# Shaping a minibinder for a phage gp6-like head-tail connector protein

The surface we are covering is mostly helical: a patch of leucines, methionines and a tyrosine, rimmed by charged side chains. It belongs to a phage gp6-like head-tail connector protein from Enterobacterales, and a 73-residue minibinder lays three helices across it. Every structure and binding effect here is inferred by computation, not observed.

Target sequence: MTPELEELRQQCRIDDKSEDALLTLYAQAAKAAAETFLNRTLVEKAQDVSGDALLLTTDIKLALMMMVGHWYANREAVSPEQLMPVPFSYRALLEPYRFKPL

Starting binder: SNDEFWEEFYREFAEHPEDAYEIFLTMMLSLLEELMEEARKKGDKSPRARVYEQLYRQVKREREEYRRRKAAQ

Predicted complex (target, then binder):
Amino acid sequence: MTPELEELRQQCRIDDKSEDALLTLYAQAAKAAAETFLNRTLVEKAQDVSGDALLLTTDIKLALMMMVGHWYANREAVSPEQLMPVPFSYRALLEPYRFKPL
Amino acid sequence: SNDEFWEEFYREFAEHPEDAYEIFLTMMLSLLEELMEEARKKGDKSPRARVYEQLYRQVKREREEYRRRKAAQ
């Protein structure tokens, strides 16, 4: 967990630390899943862009948010058939950025 | 580093901590509005730009349906 997230919790009077831990896990998992699908590293600053590193642009942020929202909505689901309406949209958003080495 | 990506979410979450799903939907709409505005400024008529408009309508409808489900509880 990063210092910036902990500071935000304190400033926002968030009292449910289990929710914070869950959201952090989902954010980390979404980033990791996206990086695996892309075969690239996601970076937030243009100065960190290199080789296979890809800048976290607005459309990629949208894809990550869709993944986190999907997992969050299903966290209390009794069955996996309780689906969000956008499960394939994140792959469509990310596909153009996939690094496919020869 | 990647915490900067989530700072906007946590600011919205602070105002309504009991309703993270609606916050996710609202933030997705905000990101989509940004993408659609960028496409409009560039005259981008690509299939990808049309997908942003479709997603916007779908997410907006989902948020309205979610709000109705919450109000019925």

The binder's second helix crosses target L62, M65, M66 and Y72. Its first helix adds aromatic side chains, and its third reaches target D59. Each candidate is built from the running best and compared with it, beginning with this design.

## Y21->N, L31->K and L35->V

With Y21->N, L31->K and L35->V, predicted binding is weaker. Binder Y21 normally meets target Y72, A73 and M84, while both leucines touch target T58. Losing nonpolar bulk along the second helix may be responsible, but the candidate cannot be placed reliably.

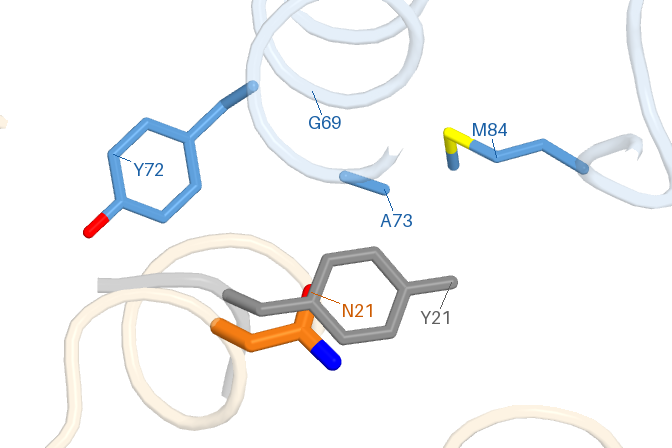
Y21->N overlaid on the earlier pose near target Y72, A73 and M84, with the old side chain gray, the new orange and target residues blue. Only one of the repeated predictions is pictured each time, with dashes for its possible hydrogen bonds; the text counts only contacts that most of the models share.

## F24->I

F24->I alone improves the modelled interface greatly and becomes the running best. In the second helix, isoleucine keeps the phenylalanine's contacts with target M65, G69 and Y72 but gives up L23 and V68. Perhaps a compact side chain lets the helix sit more comfortably.

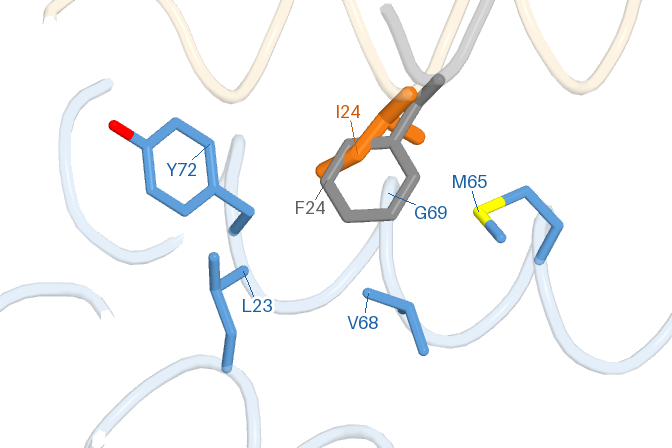
F24->I among target L23, M65, V68, G69 and Y72.

## E4->K, M28->W and R69->S

Together, E4->K, M28->W and R69->S are predicted to be very harmful. No dependable pose emerges. Binder E4 lies near the like-charged target E44, and binder R69 has no lasting contact, so suspicion falls on tryptophan crowding methionine's place against target L62, M65 and M66.

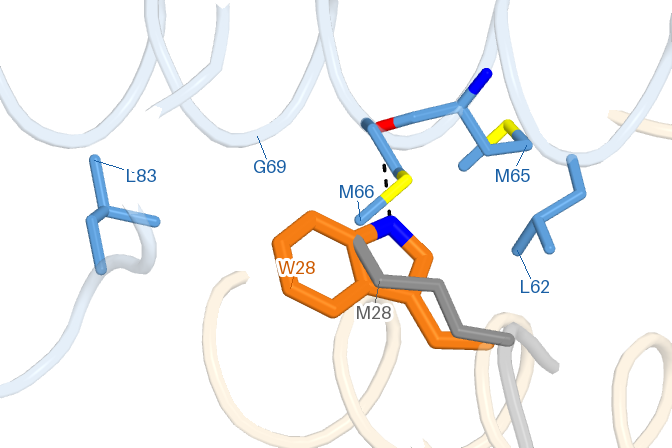
M28->W beside target L62, M65 and M66.

## Y10->H, M28->T and L55->Y

The modelled interface deteriorates with Y10->H, M28->T and L55->Y. In the first helix, histidine trades target L5 and L8 for hydrogen bonds to D20 and T24; in the third, tyrosine retains target M66. Threonine only grazes target L62 and M65, and binder W6 and M27 lose target M65, suggesting a loosened hydrophobic center.

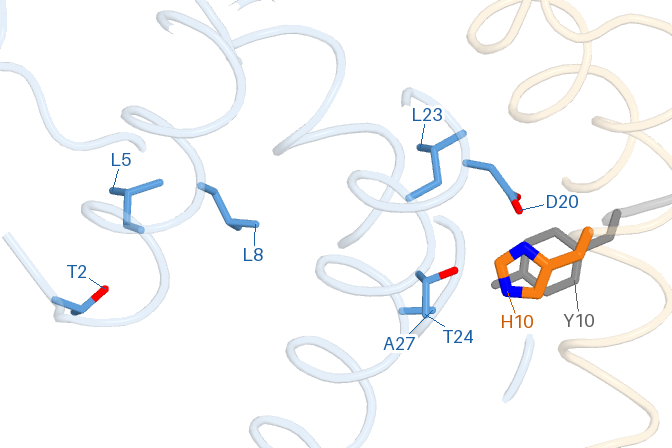
Y10->H with target L5, L8, D20 and T24.

## E7->M

E7->M is predicted to be harmless, with no clear gain. This first-helix glutamate has no stable target partner, and methionine merely brushes target L8. Although binder F13 picks up target D20, the swap is not kept.

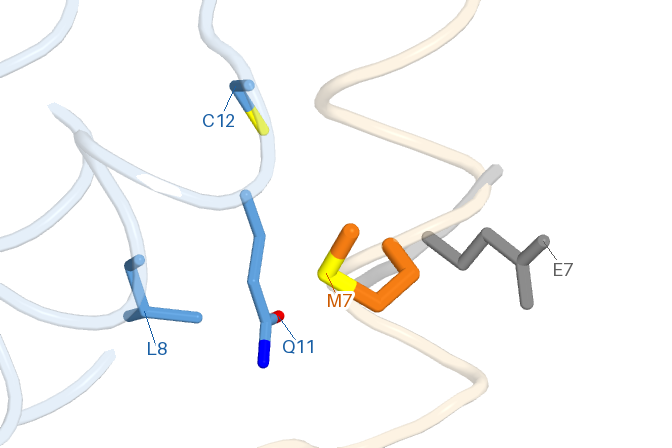
E7->M near target L8, Q11 and C12.

## A20->M, M28->V and L31->V

Predicted binding is much weaker with A20->M, M28->V and L31->V. The second helix gains bulk where it faces target Y72 and loses reach toward target L62. An uneven fit is plausible, though the new contacts are too uncertain to read.

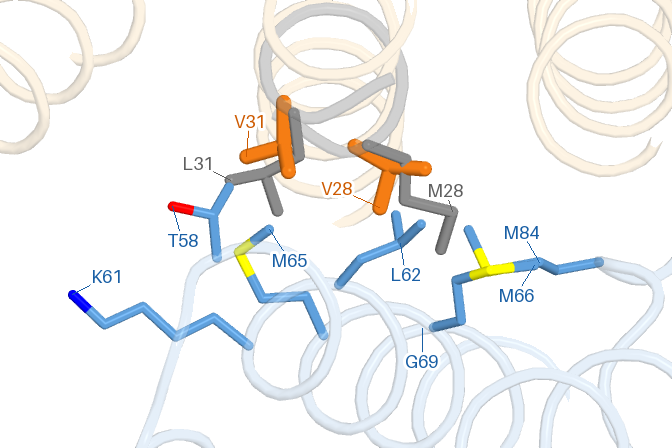
M28->V and L31->V facing target T58, K61, L62, M65 and M66.

## F5->W, Y21->A and L35->M

Combine F5->W, Y21->A and L35->M, and the modelled interface deteriorates sharply. These swaps enlarge a ring beside target K61 and M65, remove another from Y72 and A73, and alter the contact with L62. Without a trustworthy pose, we cannot separate their effects.

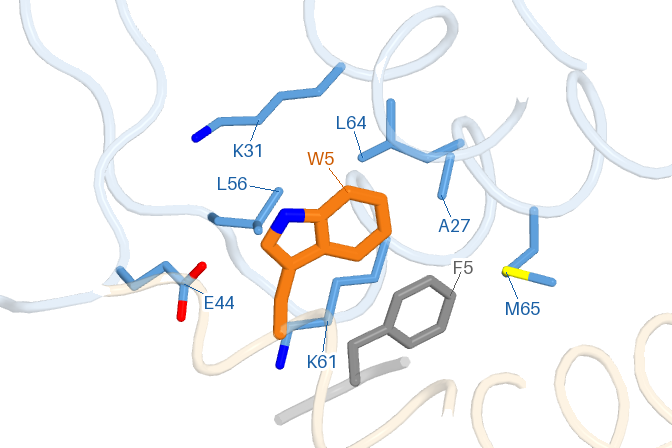
F5->W near target L56, K61 and M65.

## L35->Y

L35->Y by itself is predicted to be very harmful. This second-helix leucine nestles against target T58, D59 and L62, whereas the tyrosine candidate finds no convincing placement. The site may not accommodate a large ring with a polar tip.

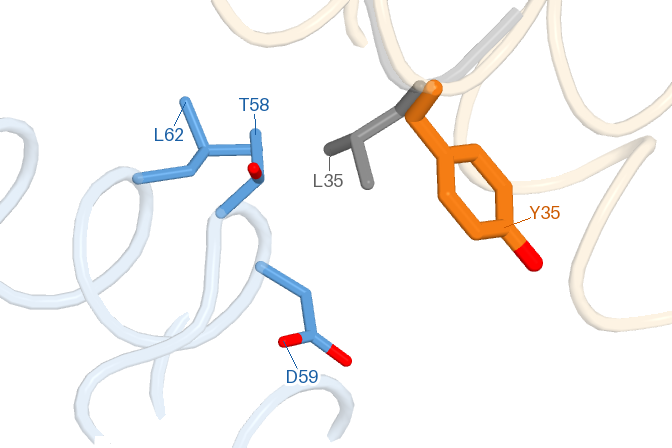
L35->Y overlaid on the earlier pose beside target T58, D59 and L62.

## M27->L, L35->P and R69->L

M27->L, L35->P and R69->L make predicted binding far weaker. The pose is unresolved, so we cannot tell whether position 27 still reaches target M65. Proline is a likely culprit: it removes leucine's reach toward target L62 and cannot donate a helical backbone hydrogen bond.

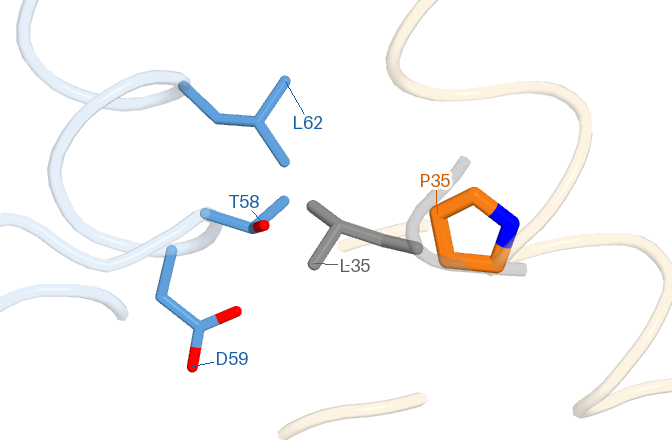
L35->P next to target T58, D59 and L62.

## F13->V, A14->D and M27->F

With F13->V, A14->D and M27->F, predicted binding is stronger, and all three join the running best. In the first helix, valine keeps target L23 and adds E19 and D20. Binder N2 also gains hydrogen bonds to target K61 and the backbone of E44 and L56. These gains may outweigh placing aspartate near the like-charged target D20 and thinning position 27's contact with target M65, but no single swap can take credit.

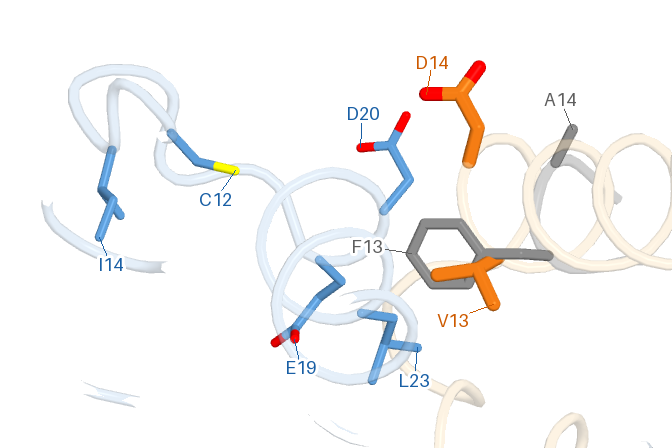
F13->V and A14->D beside target E19, D20 and L23.

## F5->N, A20->L and R48->Y

The modelled interface deteriorates badly under F5->N, A20->L and R48->Y. Asparagine loses the ring's contacts with target K61 and M65, and tyrosine gives up the third helix's salt bridge to target D59. Leucine adds target L23, apparently too little compensation.

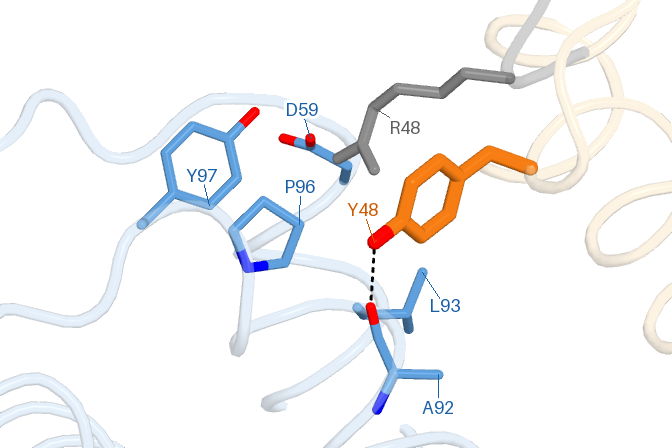
R48->Y near target D59, A92 and L93.

## M28->I

M28->I leaves predicted binding about the same, and the running best stands. Isoleucine holds target M65 and M66 but releases L62, which binder Y52 picks up. A branched hydrophobic residue of similar size seems tolerated here.

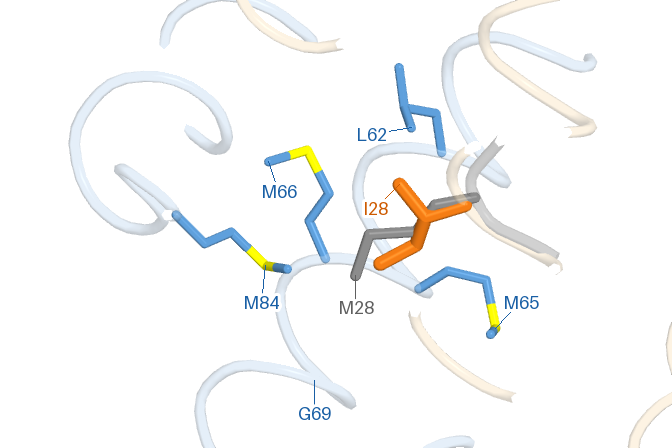
M28->I among target L62, M65 and M66.

## L55->W

L55->W is predicted to be harmful. On the third helix, leucine touches target S89, while tryptophan also reaches L62, M66 and L93. The contacts do not explain the loss; touching more need not mean fitting better.

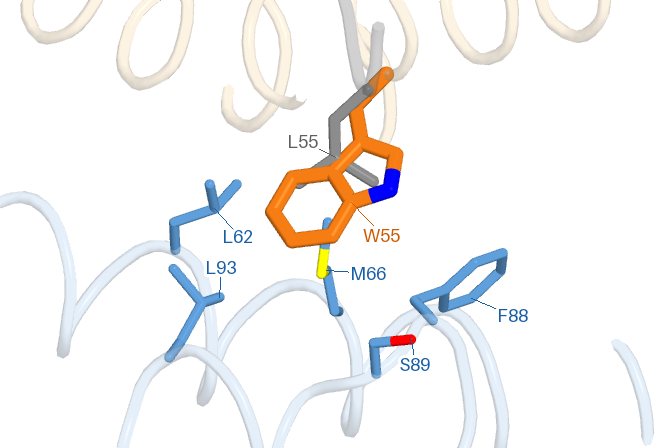
L55->W with target L62, M66, S89 and L93.

## D3->K, F5->E and E34->N

Predicted binding is far weaker after D3->K, F5->E and E34->N. Lysine removes a like-charge pairing with target E44, and glutamate forms a salt bridge with target K61. But the ring against target M65 and the hydrogen bond to target T58 disappear, and better charge pairing seemingly cannot replace them.

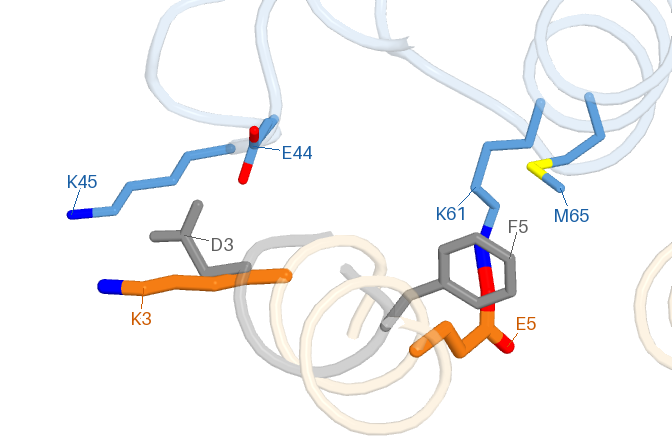
F5->E and D3->K near target E44, K45, K61 and M65.

## L35->K

With L35->K alone, the modelled interface deteriorates severely. Lysine keeps target T58 and forms a salt bridge with D59, but loses leucine's contact with L62. Taken with the tyrosine result, this suggests that both nonpolar character and shape matter here.

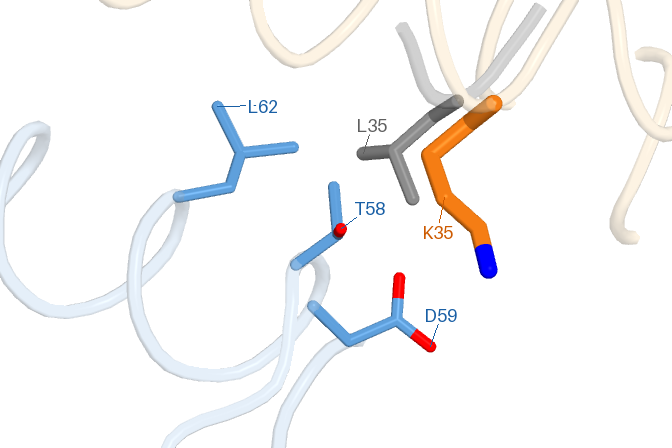
L35->K beside target T58, D59 and L62.

## D3->E, M28->I and V51->L

D3->E, M28->I and V51->L are predicted to be helpful together and enter the running best. The longer glutamate reaches a salt bridge with target K45 while remaining near E44. Isoleucine exchanges target L62 for M84, and third-helix leucine newly skims target A92 and L93. Since M28->I alone is neutral, the gain probably involves one or both companions.

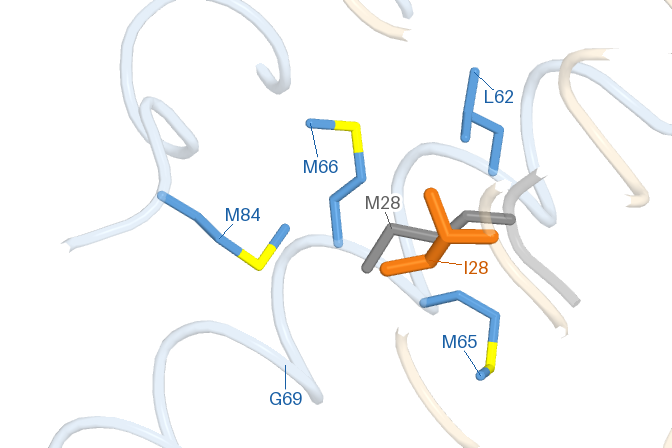
M28->I with target L62, M65, M66 and M84.

## F5->Y, A20->L and I28->L

F5->Y, A20->L and I28->L give much weaker predicted binding. Both leucines keep their predecessors' partners, but tyrosine loses target M65, and binder W6 loses target A27 and L56. The added hydroxyl may unsettle the first helix, though either leucine could also fit poorly.

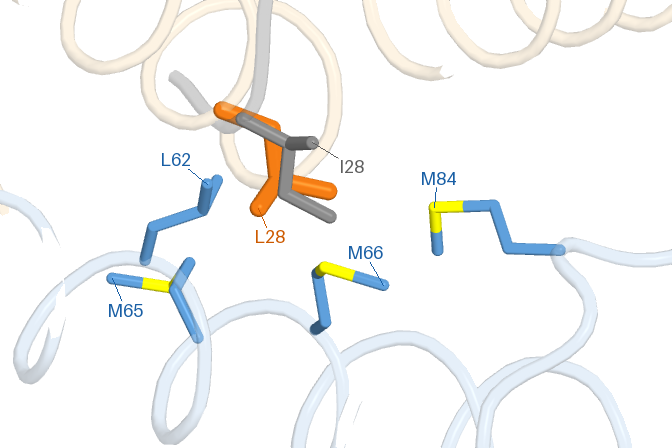
I28->L facing target L62, M65, M66 and M84.

## Y10->N, P17->K and L55->M

The combination of Y10->N, P17->K and L55->M is predicted to be harmful. Methionine adds target L62, but asparagine scarcely reaches target T24, and lysine abandons the loop's contact with target E19. Binder N2 also loses its hydrogen bonds to the target backbone, so the edges may be loosening.

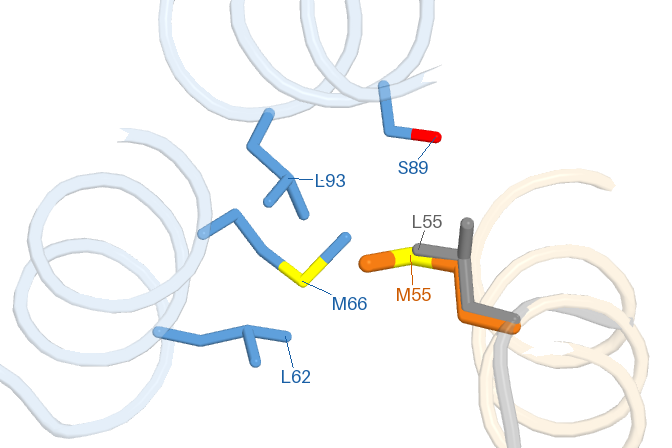
L55->M near target L62, M66, S89 and L93.

## What this target wants from a binder

The best design overall carries D3->E, F13->V, A14->D, F24->I, M27->F, M28->I and V51->L, and its predicted binding is far stronger than the starting binder's.

Final binder: SNEEFWEEFYREVDEHPEDAYEIILTFILSLLEELMEEARKKGDKSPRARLYEQLYRQVKREREEYRRRKAAQ

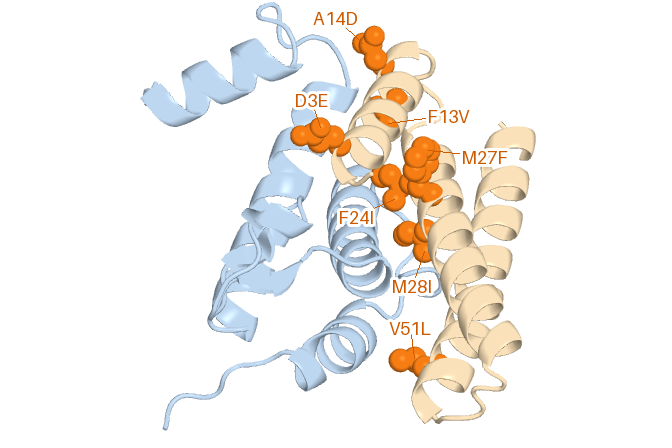
The final complex, with the target pale blue, the binder pale orange and changed side chains as orange spheres.

The predictions favor medium-sized aliphatic side chains along the binder's second helix: I24 against target L23 and Y72, I28 against the target's methionines, and L31 and L35 around target T58 and L62. Single swaps support I24 and L35 most directly, and methionine also serves at position 28.

Around that center, with evidence from combined swaps, they favor binder F5 against target M65, a small A20 and aromatic Y21 beside target Y72, and a compact V13. Polar links sit at the rim, where binder N2, E3, E34 and R48 meet target K61, K45, T58 and D59, respectively.

They disfavor the aromatic residues tried alone at binder positions 24, 35 and 55, and candidates that trade a hydrophobic contact at position 5 or 35 for a salt bridge.